The target is the molybdopterin synthase sulfur carrier subunit from Chloroflexota: MNTQSNESKPANNRLDNYDSVTIELFGTARLLAGKNKISITYDNPTHLWELLRKLADIEPKLVGIVISNDRNSLTKSFILNLNGDRFVTDMNEVVVSGDNVLIFSSQSGG

The starting binder is a nanobody: QVQLVETGGGLVQPGGSLKLSCAASGSPFRIIIGGWYRQAPGKQRELVATMTRKDIIKSEDSVKGRFTISRDNAKNTVYLQMNSLKPEDTAVYYCNAIIRRPGLEEYWGQGTQVTVSS

The site lies mostly on target strands, where hydrophobic Phe26, Ile79, Phe87, Leu102 and Phe104 sit among polar and charged residues. All three CDRs of the binder reach it, while the framework meets the target's Ser105, Ser106 and Ser108. Numbering runs sequentially along each chain and follows no antibody scheme. All structures and binding outcomes here are predictions, with no experimental data behind them.

What is the effect on affinity of p.Thr52Glu and p.Lys58Trp, in CDR2, where the threonine rests on target Gly84, Asp85 and Phe87 and the lysine on target Ile79 and Phe87? Predicted affinity falls sharply below that of the starting design. The binder shifts, with Glu52 hydrogen-bonding to target Thr28 and Ser105 and Trp58 lying against target Leu32 and Lys61. The larger side chains may not fit the original arrangement, though either could be responsible.

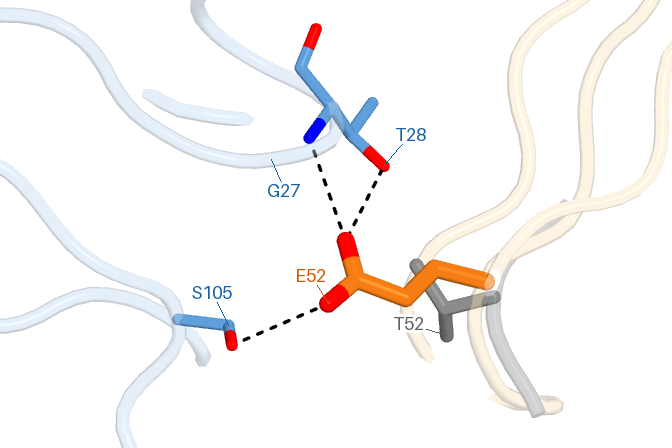
Close-up of p.Thr52Glu with the old binder laid onto the new pose, showing the old side chain in gray, the new in orange, and target Gly27, Thr28 and Ser105 in blue. Here and below, any dashes link polar atoms that lie close in one sampled model; the discussion ignores those that don't recur across predictions.

Does the binder hold more tightly with p.Ile33His, at a CDR1 contact with target Asn81 and Phe104, and p.Ile56Asp, at a CDR2 residue that only grazes target Asp85, Arg86 and Phe87? No, it is predicted to bind far less tightly. No reliable pose emerges, so there are no new contacts to inspect. One possibility is that polar histidine is a poor partner for target Phe104.

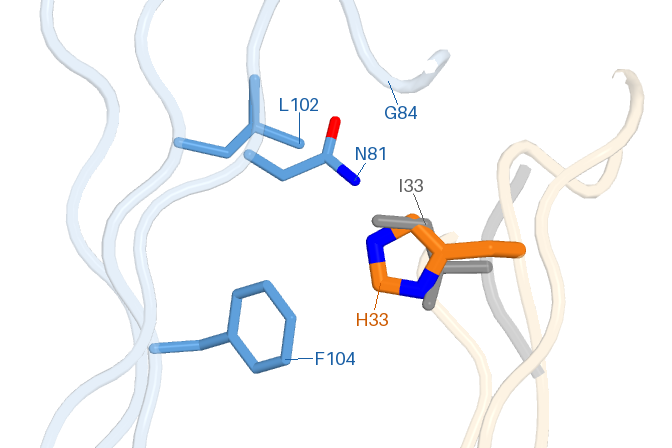
The p.Ile33His mutation beside target Asn81, Gly84, Leu102 and Phe104.

Can I order p.Ile56Asp with p.Lys58Ser without losing binding, given that Ile56 skims target residues 85 to 87 and Lys58 lies on target Ile79 and Phe87? Yes, binding is expected to improve, and this becomes the best design so far. Asp56 settles against target Arg86 and Phe87 and hydrogen-bonds to the latter's backbone, while Ser58 keeps the Phe87 contact. The new bond plausibly helps, and the result points to His33 as the previous mutant's problem.

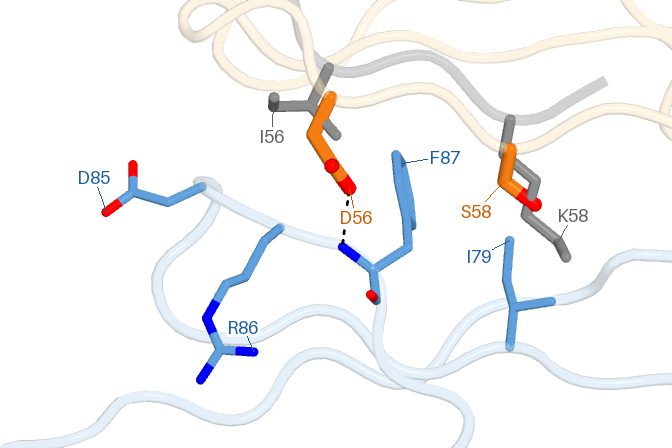
The p.Ile56Asp and p.Lys58Ser mutations with target Ile79, Asp85, Arg86 and Phe87.

Which way does affinity move with p.Thr52Pro and p.Arg100Tyr, when Thr52 now also hydrogen-bonds to the backbone of target Asp85 and Arg100 in CDR3 has no lasting contact? Steeply downward in the prediction, leaving no dependable pose. Proline lacks the hydroxyl and constrains the backbone, so it may disturb the fit of CDR2.

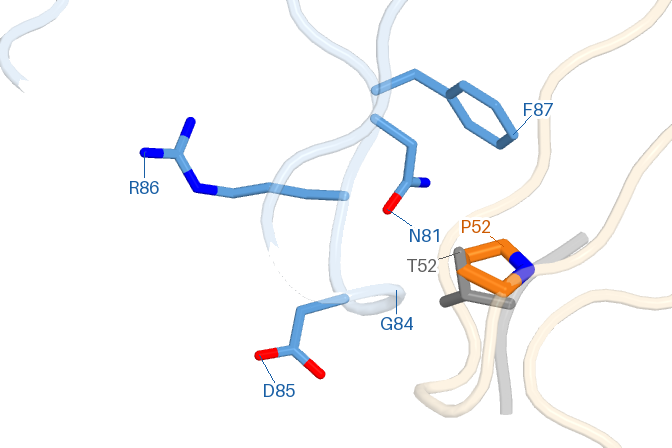
The p.Thr52Pro mutation near target Gly84, Asp85 and Phe87.

How do p.Ile32Glu and p.Ile33Arg affect affinity, replacing CDR1 residues that touch target Gly84 and target Asn81, Phe87 and Phe104, respectively? Computed affinity decreases greatly, and the binder cannot be placed with confidence. Charged groups are costly to strip of water, which probably makes them unsuitable for this partly aromatic surface.

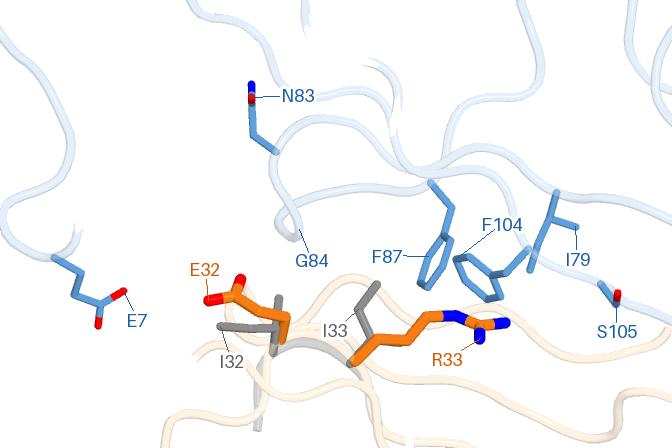
The p.Ile32Glu and p.Ile33Arg mutant laid onto the earlier pose, near target Gly84, Phe87 and Phe104.

Is binding tighter with p.Thr52Gln and p.Asp56Gln, which replace the residues bonded to the backbone of target Asp85 and Phe87? No, it is predicted to be much weaker, with no convincing pose. Glutamine can form hydrogen bonds too, but it may be too long where CDR2 approaches the target backbone.

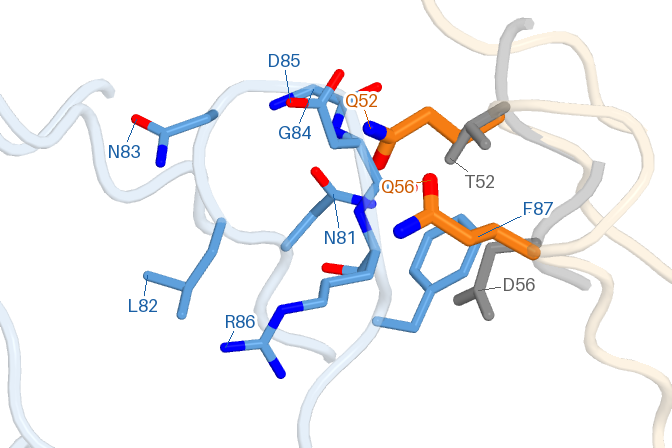
The p.Thr52Gln and p.Asp56Gln mutant laid onto the earlier pose, beside target Gly84, Asp85, Arg86 and Phe87.

Is it safe to order p.Lys54Arg, at a CDR2 salt bridge with target Asp85, together with p.Arg100Asn, at a position with no regular partner? Yes, predicted binding holds steady, though neither mutation is kept. Arg54 preserves the bridge, as its positive charge would suggest, and Asn100 stays free. Binder Glu105 gains a salt bridge to target Arg30 without evident benefit.

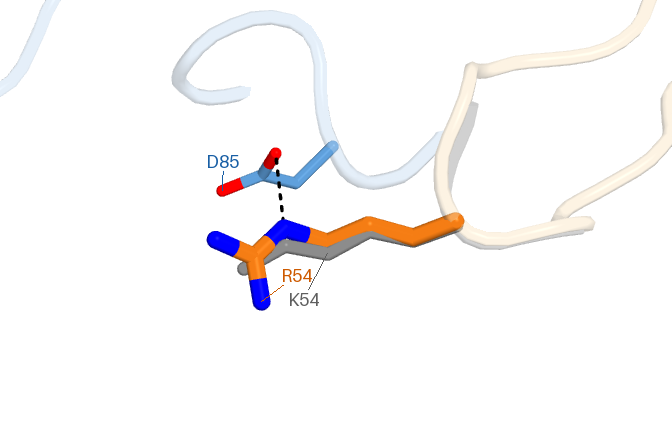
The p.Lys54Arg mutation with target Asp85.

Where does affinity go with p.Ile32Val, next to target Gly84, and p.Ile98Phe, where CDR3 meets target Phe26 and Phe104? Upward, by prediction, and both mutations join the best design so far. Each new residue keeps its predecessor's partners, while binder Ile33 gains target Gly84 and binder Leu104 loses target Glu24. The ring may fill the aromatic patch better, or the smaller valine may let CDR1 settle closer.

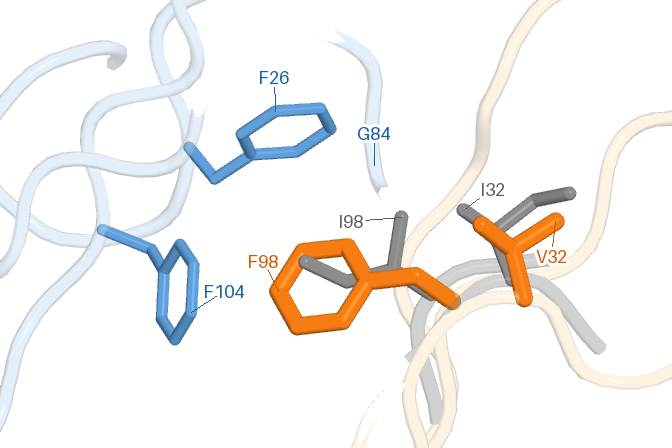
The p.Ile32Val and p.Ile98Phe mutations with target Phe26, Gly84 and Phe104.

What happens to affinity with p.Ser58Ala and p.Phe98Leu, when the serine touches target Phe87 and the phenylalanine target Phe26 and Phe104? No discernible change is predicted, so the best design so far stands. Both replacements retain those contacts, and binder Glu106 regains a hydrogen bond to the backbone of target Gly27. Apparently neither the hydroxyl at 58 nor the ring at 98 is essential.

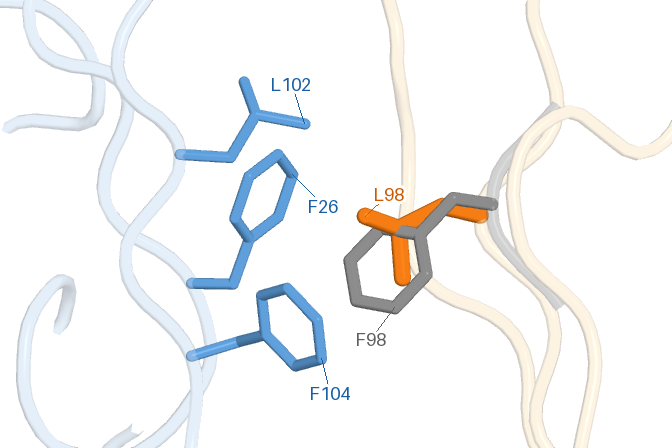
The p.Phe98Leu mutation among target Phe26, Leu102 and Phe104.

Does the mutant with p.Thr52Val and p.Glu106Leu bind more tightly, given that Thr52 bonds to the backbone of target Asp85 and Glu106 in CDR3 leans on target Phe26? No, modelled binding is far weaker and the pose is uncertain. Valine has nearly threonine's shape but no hydroxyl, which suggests that the hydrogen bond matters, although Leu106 could share the blame.

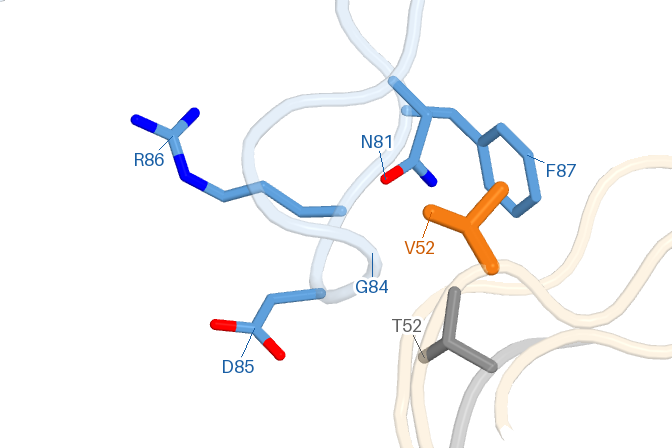
The p.Thr52Val mutation, with the mutant laid onto the earlier pose, near target Gly84, Asp85 and Phe87.

Can I order p.Met51Ile and p.Leu104Ile without worry, when Met51 in CDR2 only brushes target Phe87 and Leu104 in CDR3 sits against target Phe26 and Leu102? No, binding is expected to drop. The isoleucines keep the same partners, but binder Asp56 no longer nestles against target Phe87. Branching near the backbone may alter the fit, though the contacts do not show which mutation is at fault.

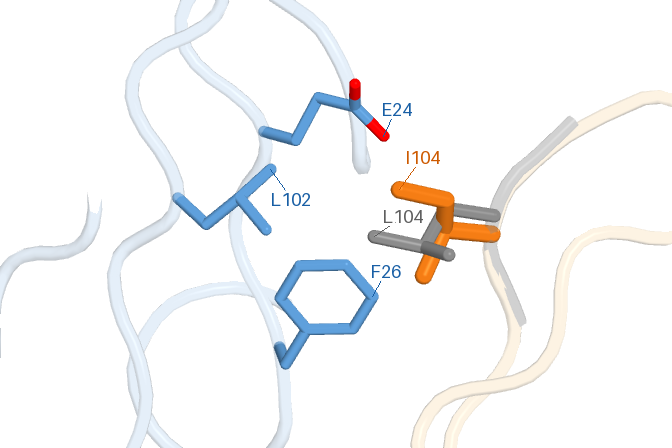
The p.Leu104Ile mutation beside target Glu24, Phe26 and Leu102.

In which direction do p.Ile33Leu and p.Leu104Asp move affinity, with Ile33 currently against target Asn81 and Gly84 and Leu104 against target Phe26 and Leu102? Far downward in the prediction, and no trustworthy pose remains. A carboxylate facing two hydrophobic side chains is a likely cause, but the altered shape at binder position 33 may contribute.

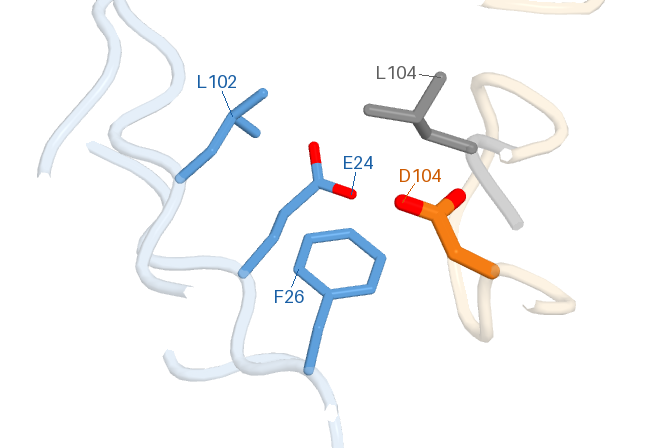
The p.Leu104Asp mutation, with the mutant laid onto the earlier pose, near target Glu24, Phe26 and Leu102.

What effect do p.Ser58Leu and p.Gly103Glu have, when Ser58 touches target Phe87 and Gly103 in CDR3 has no consistent contact? Predicted affinity increases, and both are carried forward. Leu58 reaches target Ile79 as well as Phe87, Glu103 forms a salt bridge with target Lys37, and binder Glu105 pairs with target Arg30. Wider hydrophobic contact, complementary charge or both could explain the gain.

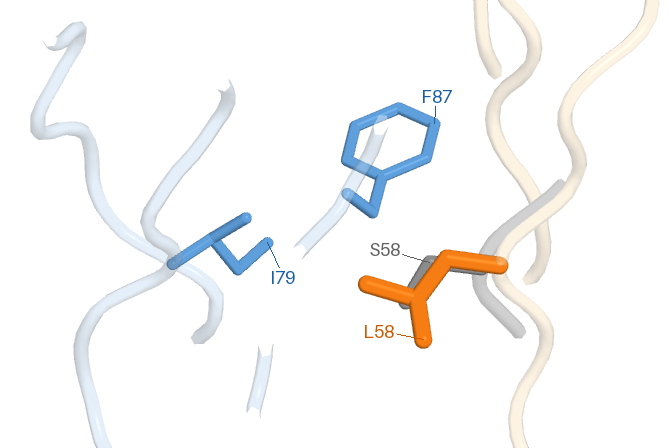
The p.Ser58Leu mutation with target Ile79 and Phe87.

Do p.Leu58Met and p.Arg100Tyr tighten binding, replacing a leucine on target Ile79 and Phe87 and an arginine that now just reaches target Glu24? No, the mutant is predicted to bind about as tightly and is set aside. Met58 covers the same pair, as might be expected of another hydrophobic chain, and Tyr100 finds no stable partner.

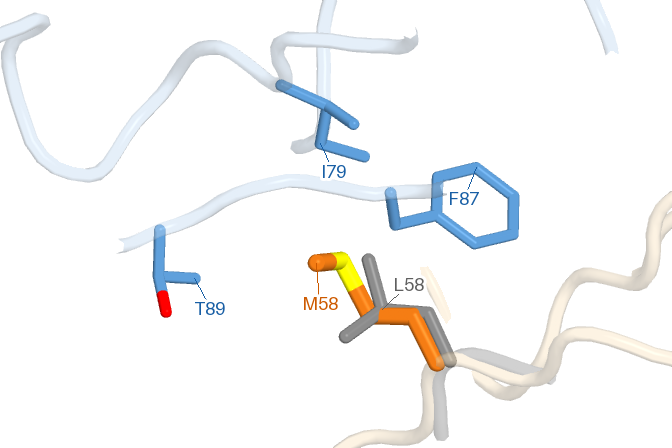
The p.Leu58Met mutation near target Ile79, Phe87 and Thr89.

Could I order p.Val32Tyr and p.Phe98Gln at no cost to binding, given that Val32 meets target Gly84 and Phe98 meets target Phe26 and Phe104? No, predicted binding declines. Tyr32 makes only glancing contact with target Asn83 and Gly84, Gln98 loses target Phe104, and binder Asp56 loses its close fit with target Phe87. A polar amide probably covers the aromatic patch less well than a hydrophobic side chain.

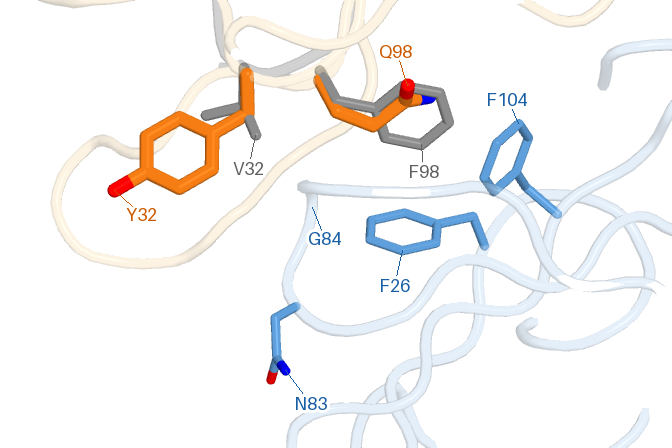
The p.Val32Tyr and p.Phe98Gln mutations with target Phe26, Asn83, Gly84 and Phe104.

Which way does affinity shift with p.Asp56Glu and p.Leu58Glu, where Asp56 lies on target Arg86 and bonds to the Phe87 backbone, and Leu58 spans target Ile79 and Phe87? Downward, as computed. Glu56 still touches both partners but loses the hydrogen bond, and Glu58 loses target Ile79. The extra carbon at 56 may misplace the carboxylate, while an acid at 58 may suit its hydrophobic neighbors poorly.

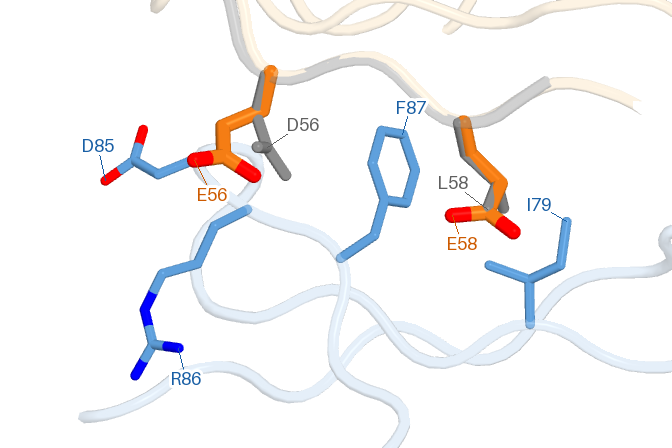
The p.Asp56Glu and p.Leu58Glu mutations beside target Ile79, Asp85, Arg86 and Phe87.

How does affinity respond to p.Asp56Pro and p.Leu104Lys, which replace the aspartate bonded to target Phe87 and the leucine on target Phe26 and Leu102? A large decrease is predicted, with no well-defined pose. Proline cannot reproduce aspartate's side-chain bonding, and lysine brings charge to a hydrophobic patch, so either could be damaging.

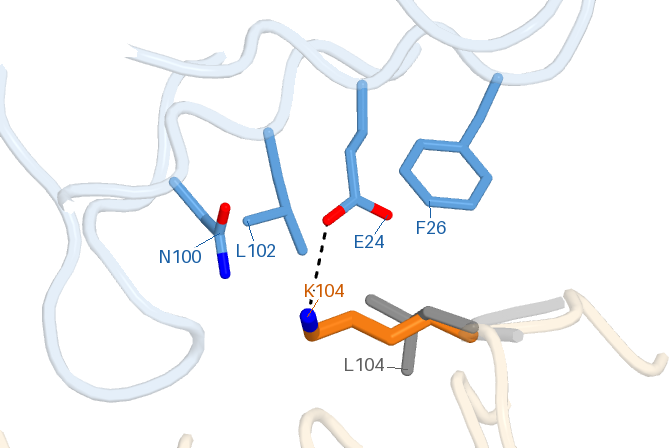
The p.Leu104Lys mutation near target Glu24, Phe26, Asn100 and Leu102.

Is the target held more tightly with p.Pro28Gly, at a CDR1 position with no persistent contact, and p.Leu58Lys, where leucine covers target Ile79 and Phe87? No, predicted binding is about equal, and neither mutation is adopted. Gly28 remains unengaged, and Lys58 touches both target residues, probably through its hydrocarbon stem. This hints that the earlier gain owes more to Glu103 than to Leu58, though no mutant isolates it.

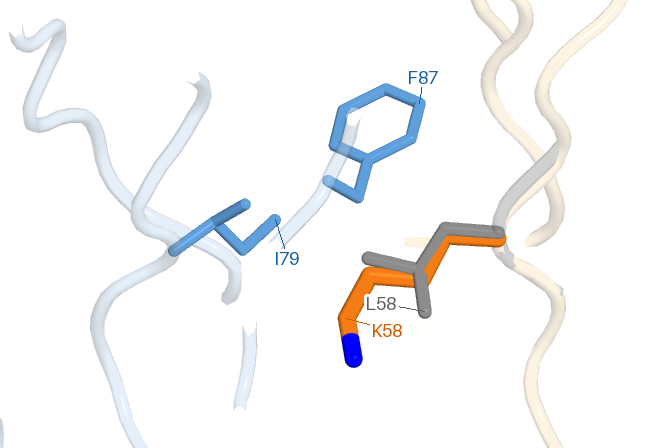
The p.Leu58Lys mutation with target Ile79 and Phe87.

The best design overall carries p.Ile32Val, p.Ile56Asp, p.Lys58Leu, p.Ile98Phe and p.Gly103Glu. Its interface is confidently modelled, and it is predicted to bind far better than the starting nanobody.

Its sequence is: QVQLVETGGGLVQPGGSLKLSCAASGSPFRIVIGGWYRQAPGKQRELVATMTRKDDILSEDSVKGRFTISRDNAKNTVYLQMNSLKPEDTAVYYCNAFIRRPELEEYWGQGTQVTVSS

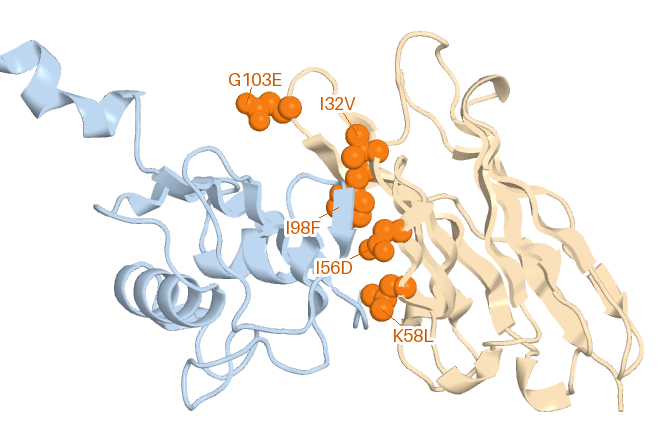
The whole final complex, with the target in pale blue, the binder in pale orange and the side chains that differ from the start as orange spheres.

What does this target want from a binder? The predictions favor hydrophobic side chains over its hydrophobic strands: isoleucine at binder position 33 near target Asn81, Phe87 and Phe104, phenylalanine or leucine at 98 against target Phe26 and Phe104, and leucine at 104 against target Phe26 and Leu102. In CDR2 they favor short polar residues, Thr52 and Asp56, bonded to the backbone of target Asp85 and Phe87. Small Val32 suits the approach to target Gly84, and binder Glu103 and Glu105 complement target Lys37 and Arg30. The framework's Tyr37, Arg45 and Leu47 keep their backbone-directed bonds to the target but are untested.

Binder position 58 accepts several side chains, and 100 appears tolerant. Because the mutations come in pairs, individual blame remains an inference. Still, the predictions argue against replacing the binder's Thr52, lengthening its Asp56, or putting polar or charged side chains at its positions 33, 98 and 104.